A minibinder for an Aminomonas paucivorans protein

The target was the glyoxalase/bleomycin resistance protein/dioxygenase from Aminomonas paucivorans.

Target sequence: MFRSLVPDLPCADVAATLEFYRELLGFVPSLTLPADPPYHWALARCGEVTLMFQTLSSLTAEFPSLHAGAAGGPLALYLETDRALDLYEHLRNRPELTQPLKETGQGKVEFALTDPDGRVVVLVGDRNPSCQGACPPVQSAP

Starting binder sequence: SVEAKEAFLRKLLKDSVAQLKRFLGEEAGISGVMRRDVVDGKDVFALRINKGEDESFDANIAQASEHLDRIFYRFMKNVLFDFMA

All the structures and binding effects described here were predicted by computation, and none was measured.

1. The first candidate, Gln19Ala + Arg70Tyr, gave a large predicted loss against the starting design. On the binder's first helix, Gln19 had hydrogen-bonded to the backbone and side chain of target Thr32 and touched target Leu31 and Ala35. On its second helix, Arg70 had rested against target Ala61. An alanine side chain cannot make those bonds, but the complex could not be modelled reliably, and neither swap could be blamed alone.

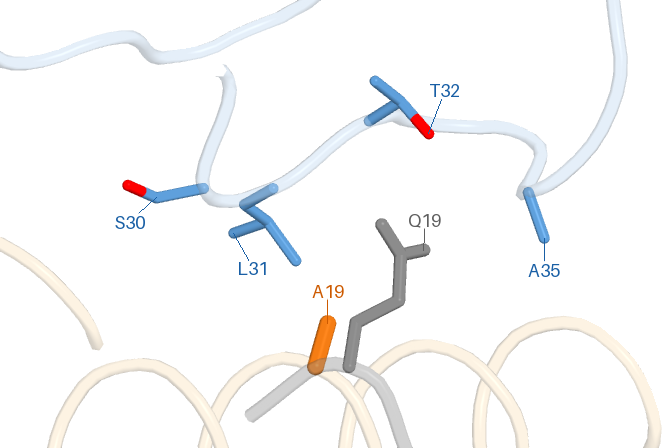
Gln19Ala beside target Ser30, Leu31, Thr32 and Ala35, with the old side chain in gray, the new one in orange and target residues in blue. Each close-up shows one of several predicted models, with close polar atoms joined by dashes; the description keeps to bonds found in a majority of the models.

2. Gln19Phe + Tyr73Ile was expected to reduce affinity sharply. Binder Tyr73, on the second helix, had lain against target Leu33 and His40 and hydrogen-bonded to the histidine. Both swaps thus replaced hydrogen-bonding side chains with nonpolar ones. No dependable placement of the binder emerged, and their separate effects remained unknown.

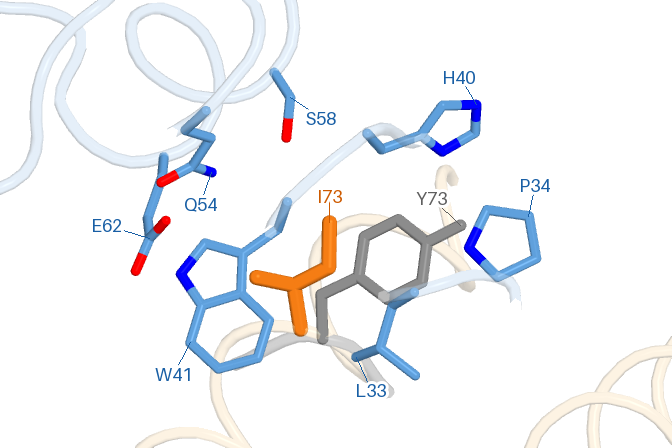
Tyr73Ile near target Leu33, Pro34, His40 and Trp41.

3. Asp15Asn + Tyr73Phe was inferior by the score. On the binder's first helix, Asn15 touched target Ala35 as the aspartate had. Lacking a hydroxyl, binder Phe73 lost the bond to target His40 and sat against Leu33, Trp41 and Gln54, while binder Met84 parted from target Arg45. The missing bond may have mattered, but so may the lost charge at position 15.

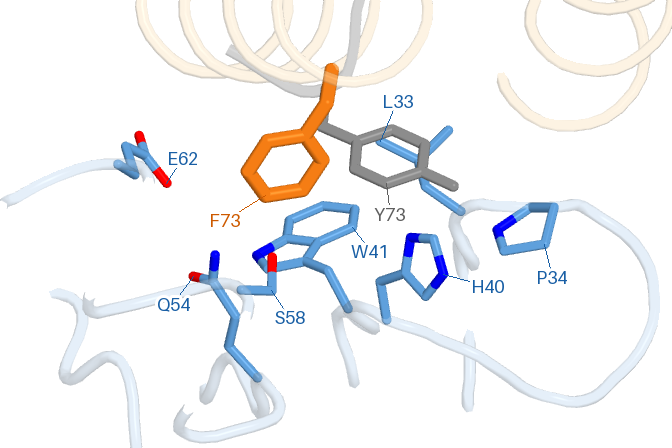
Tyr73Phe with target Leu33, His40, Trp41 and Gln54.

4. Asp15His alone was expected to hurt. The histidine still met Ala35 in a target loop, while binder Gln19 traded its contact with that alanine for packing against target Thr32. These small shifts did not clearly explain the result, although both candidates that removed Asp15 fell behind.

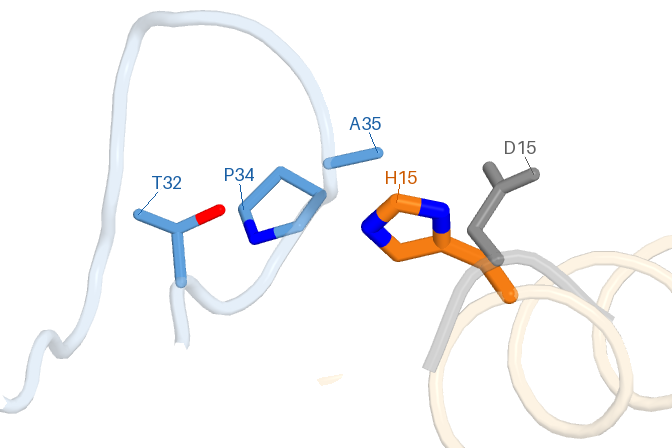
Asp15His beside target Thr32, Pro34 and Ala35.

5. Gln19Ser + Tyr73Phe brought a predicted loss. The short serine touched target Leu31 but made neither bond to Thr32, and binder Phe73 stayed against target Leu33 and His40 without a hydrogen bond. Binder Leu20 reached target Leu31, and binder Arg70 touched target Glu62 and bonded to the Ala61 backbone. These additions apparently did not make up for what was removed.

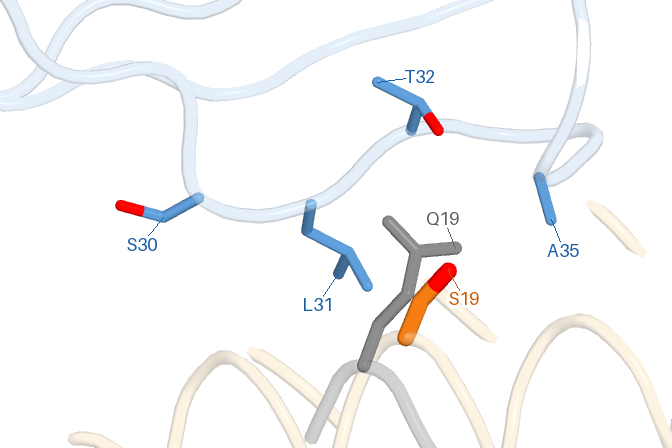
Gln19Ser near target Leu31, Thr32 and Ala35.

6. Gln19His was far inferior by the score. With no other swap present, it showed that this position mattered in itself. Histidine can donate and accept hydrogen bonds, but its ring probably could not reproduce the way the glutamine amide met target Thr32. The modelled complex was too uncertain to confirm that.

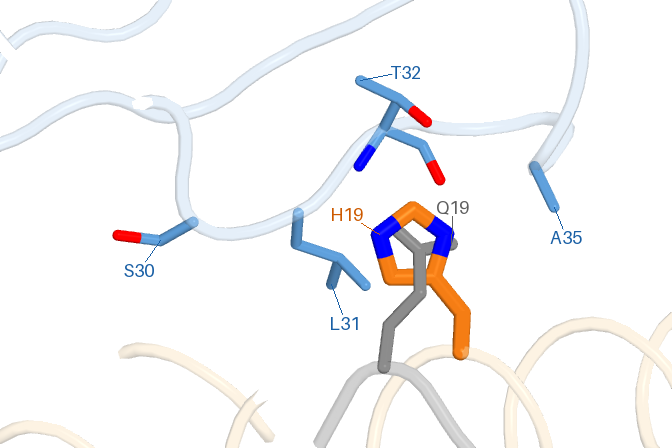
Gln19His with target Ser30, Leu31 and Thr32.

7. With Gln19Val, affinity was expected to fall steeply, and the binder found no well-defined position. Valine is short, branched and nonpolar. The likely difficulty was that it offered nothing to the polar groups of Thr32 on the target strand.

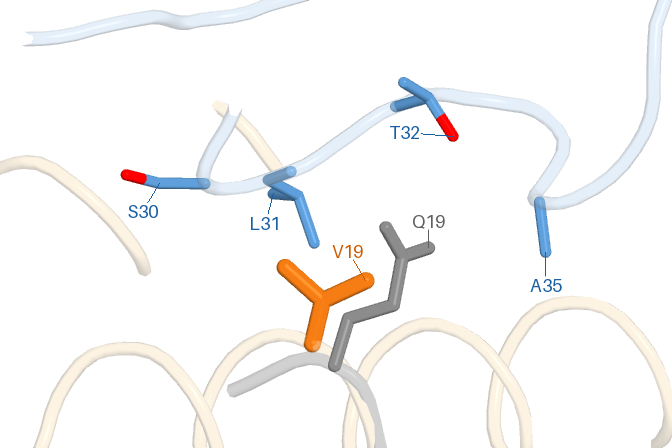
Gln19Val, overlaid on the earlier design's pose, near target Leu31 and Thr32.

8. Gln19Arg produced another large predicted loss, again without a trustworthy complex. Arginine has ample reach and hydrogen-bond donors, but it adds charge and bulk and lacks glutamine's acceptor oxygen. Length and polarity alone seemed insufficient beside target Thr32. The starting design remained the incumbent.

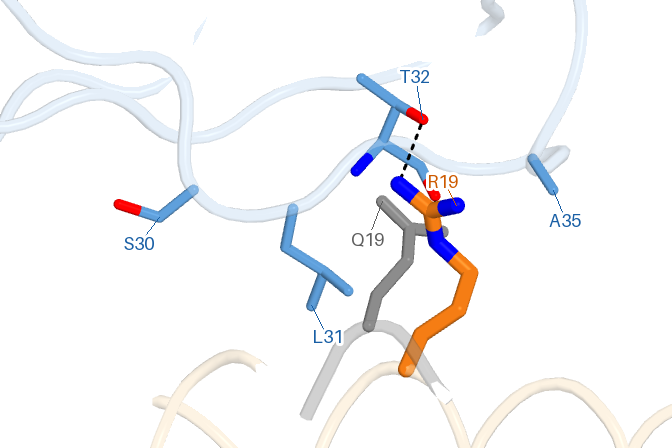
Gln19Arg beside target Leu31, Thr32 and Ala35.

9. Arg70Glu + Leu80Tyr gave a predicted gain and became the incumbent. On the binder's second helix, Tyr80 kept the leucine's contacts with target Leu31 and Trp41 and added Leu33. Binder Glu70 made no lasting contact where arginine had met target Ala61. Elsewhere, binder Phe23 reached target Leu31, and binder Tyr73 gained target Pro34 but lost its bond to His40. The broader ring looked suited to this nonpolar patch, but the pair could not show which swap helped.

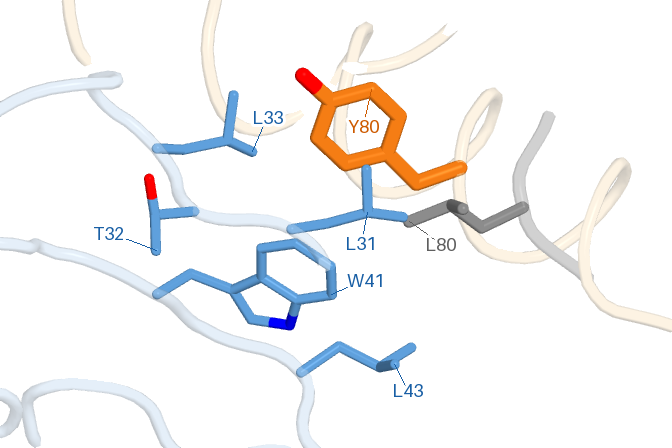
Leu80Tyr among target Leu31, Leu33, Trp41 and Leu43.

10. Lys77Ser was expected to hurt badly. From the binder's second helix, Lys77 had formed salt bridges with target Asp8 and Glu62, hydrogen-bonded to Gln54, and lain along Trp41, Met52 and Glu62. Serine only grazed target Leu33. Lysine seemed to fit because its long hydrocarbon stem crossed nonpolar surface and delivered a positive charge to the acidic residues.

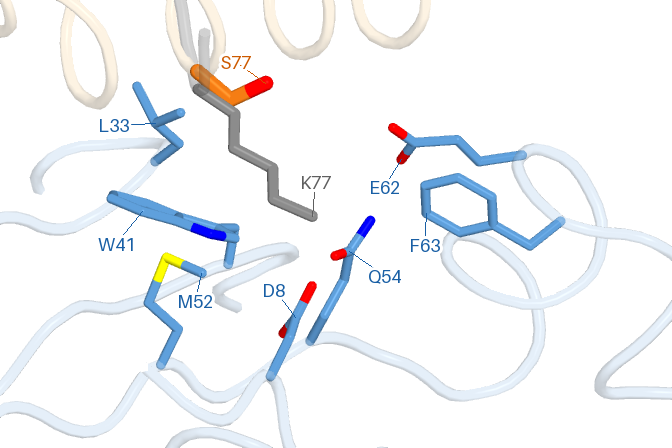
Lys77Ser with target Asp8, Leu33, Trp41, Gln54 and Glu62.

11. Tyr80Leu left predicted affinity about the same, so the incumbent kept its tyrosine. The restored leucine touched target Leu31 and Trp41 and gave up Leu33. Because this candidate retained binder Glu70, it suggested that Arg70Glu had supplied much of the gain in candidate 9, an effect the contacts did not explain.

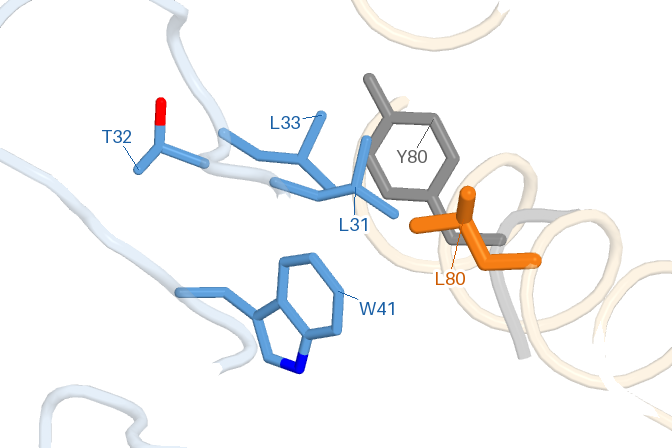
Tyr80Leu near target Leu31, Leu33 and Trp41.

12. Tyr73Ile was expected to enhance affinity greatly, and it was carried forward. Where tyrosine had touched target Leu33, Pro34 and His40, isoleucine settled against Leu33 and Trp41. Binder Leu20, Glu70 and Phe72 gained contacts with target Leu31, Ala61 and Leu33, respectively, while binder Gln19, Phe23 and Tyr80 lost theirs with target Ala35, Leu31 and Leu33. A compact nonpolar side chain may have let the helices seat better. The same swap had appeared in candidate 2, which now pointed to Gln19Phe as the likely problem there, although the backgrounds differed.

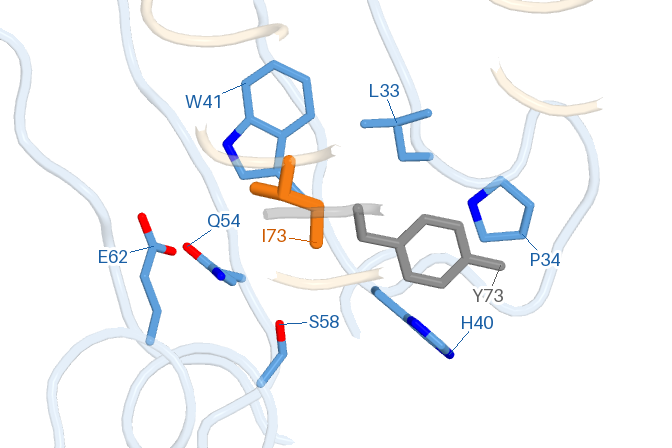
Tyr73Ile beside target Leu33, Pro34, His40 and Trp41.

13. Lys77His was far inferior to the new incumbent by the score. Histidine stayed against target Trp41 and Met52 and even hydrogen-bonded to the tryptophan, but the salt bridges to Asp8 and Glu62 and the bond to Gln54 disappeared. A shorter, mostly neutral side chain apparently could not stand in for lysine's charged tip.

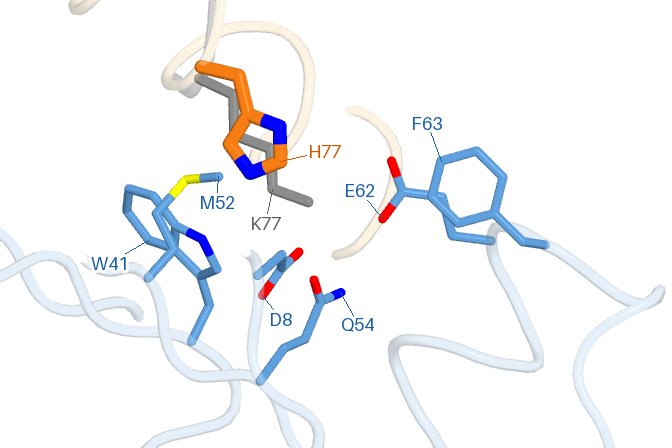
Lys77His among target Asp8, Trp41, Met52, Gln54 and Glu62.

14. Arg74Met + Tyr80Pro led to a large predicted loss, with no reliable bound arrangement. On the binder's second helix, Arg74 had held target Glu62 through packing, a salt bridge and a bond to its backbone. Binder Tyr80, as modelled in this incumbent, had moved against target Leu43 and Thr50, hydrogen-bonding to Arg45 and Thr50. Methionine removed a charge, while proline removed the aromatic ring and risked distorting the helix. Either could have been responsible.

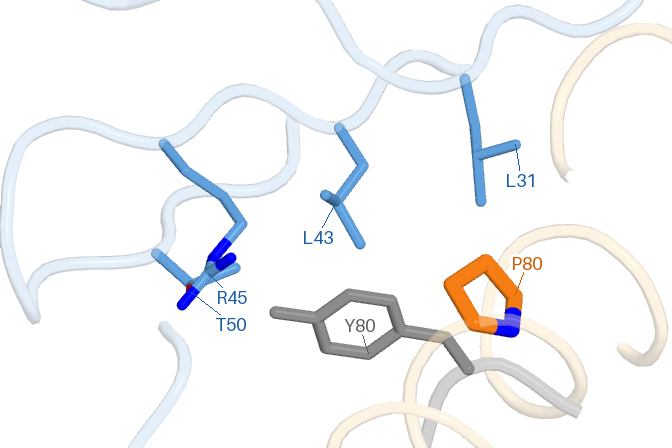
Tyr80Pro, overlaid on the earlier design's pose, near target Leu43, Arg45 and Thr50.

15. Arg36His made essentially no predicted difference and was not kept. Neither side chain at this site on the binder's first strand had a persistent contact with the target, which probably explained the tolerance. Binder Arg74 picked up target Phe63 without evident benefit.

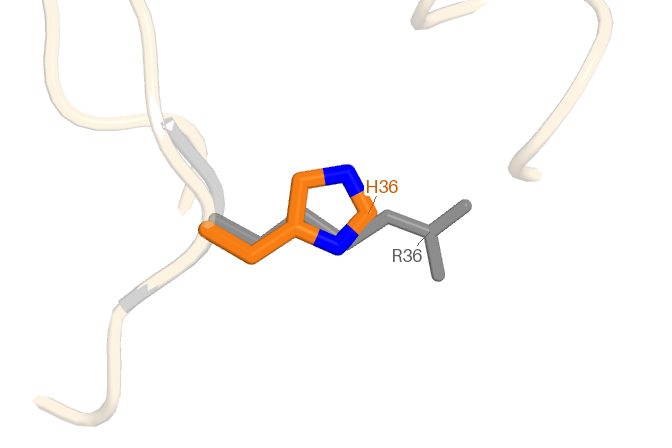
Arg36His, with no target residue near enough to be drawn.

16. Asp69Met was superior by the score and joined the incumbent. The aspartate, on the binder's second helix, had only brushed target His40, whereas methionine lay across Leu33, Pro34 and His40. Binder Glu70 also gained a hydrogen bond to target Ser58, and binder Arg74 and Met76 reached target Phe63 and Leu31, respectively. A flexible nonpolar chain probably covered this largely hydrophobic patch better than a short, charged one.

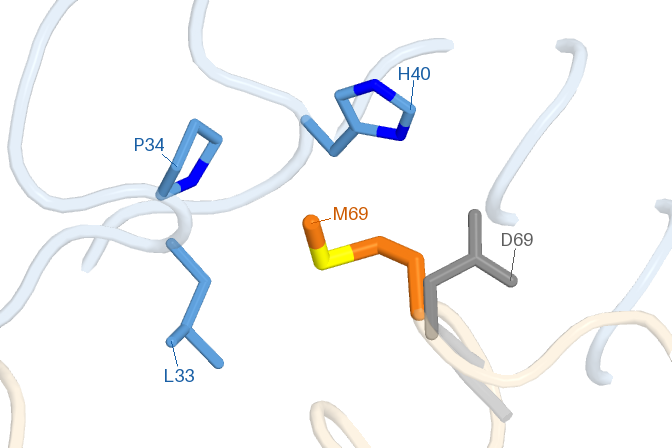
Asp69Met beside target Leu33, Pro34 and His40.

17. Phe23Val came out about level by the score, and the incumbent stood. On the binder's first helix, phenylalanine had touched target Ser30 and Arg45, while valine reached only Ser30. The ring's contact with the arginine therefore seemed to contribute little.

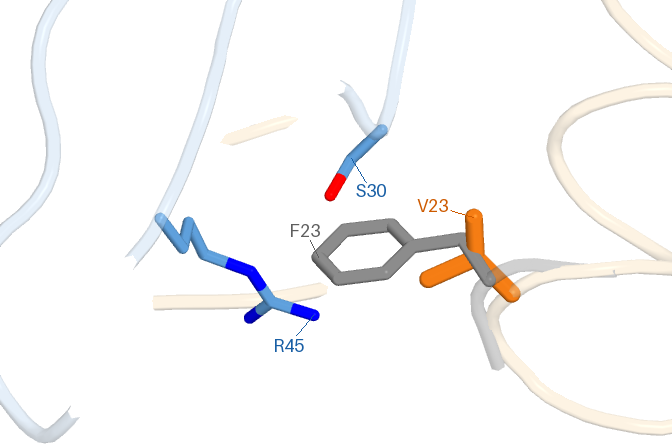
Phe23Val with target Ser30 and Arg45.

18. Lys77Phe + Tyr80Ile was expected to reduce affinity. Of the lysine's partners, phenylalanine kept only target Met52. Isoleucine touched target Leu31 and Leu43 but lacked the tyrosine's bonds to Arg45 and Thr50. Binder Glu70 and Met84 gained target Glu62 and Arg45, respectively, while binder Leu20 and Met76 lost target Leu31 and Trp41. Losing the salt bridges was a plausible cause, given the other swaps at position 77, though the two effects were not separated.

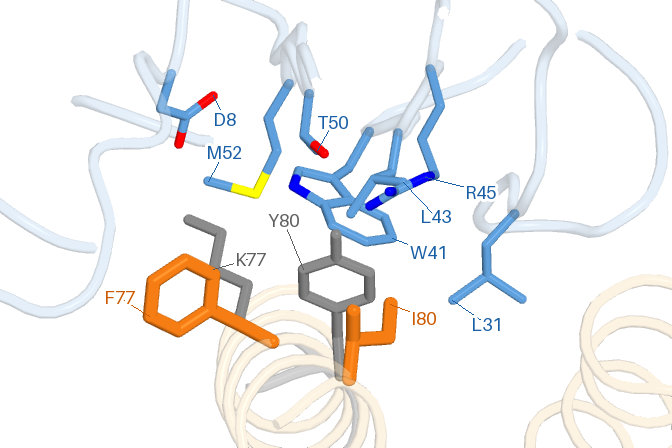
Lys77Phe + Tyr80Ile among target Asp8, Leu31, Trp41, Leu43, Arg45, Thr50 and Met52.

19. Phe57Val was expected neither to help nor to hurt, and it was not adopted. On the binder's third strand, neither residue engaged the target consistently. Binder Arg74 lost its contact with target Phe63, which again appeared to matter little.

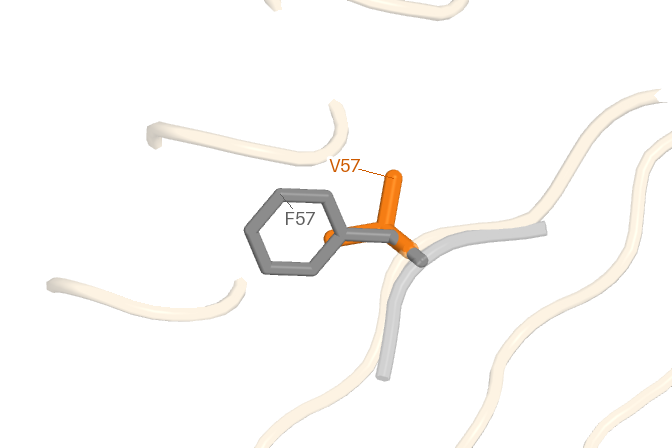
Phe57Val, with no target residue close enough to appear.

The best design overall was candidate 16, which carried Asp69Met + Arg70Glu + Tyr73Ile + Leu80Tyr. It was far superior to the start by the score, and its interface was predicted with confidence.

Final binder sequence: SVEAKEAFLRKLLKDSVAQLKRFLGEEAGISGVMRRDVVDGKDVFALRINKGEDESFDANIAQASEHLMEIFIRFMKNVYFDFMA

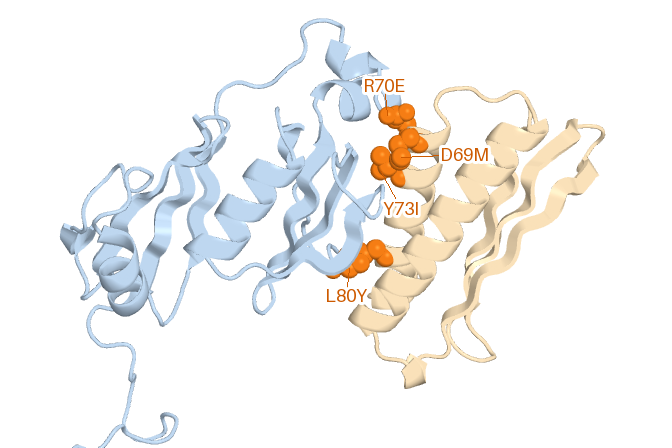
The whole final complex, with the target in pale blue, the binder in pale orange and the side chains that differ from the start as orange spheres.

Against this target, the predictions favored two polar anchors with nonpolar packing around them. One anchor was binder Gln19, whose neutral amide bonded to the backbone and side chain of target Thr32. The other was binder Lys77, which reached past target Trp41 and Met52 to Asp8, Glu62 and Gln54. Every candidate that replaced either anchor brought a predicted loss, even when the new side chain could form hydrogen bonds.

Around target Leu33, Pro34, His40 and Trp41, the predictions favored a compact hydrophobic isoleucine at binder position 73 and a flexible methionine at 69. Binder Leu20, Phe72 and Met76 added packing over target Leu31 and Leu33, and binder Arg74 paired with target Glu62, though none of these was tested alone. Glutamate appeared preferable to arginine at binder position 70, and aspartate to histidine at 15. Position 80 accepted leucine or tyrosine when they were compared, 23 accepted a smaller nonpolar residue, and the swaps at strand positions 36 and 57 made little difference. The predictions argued mainly against giving up the amide at 19 or the long, positive side chain at 77, and, less directly, against placing proline in the second helix.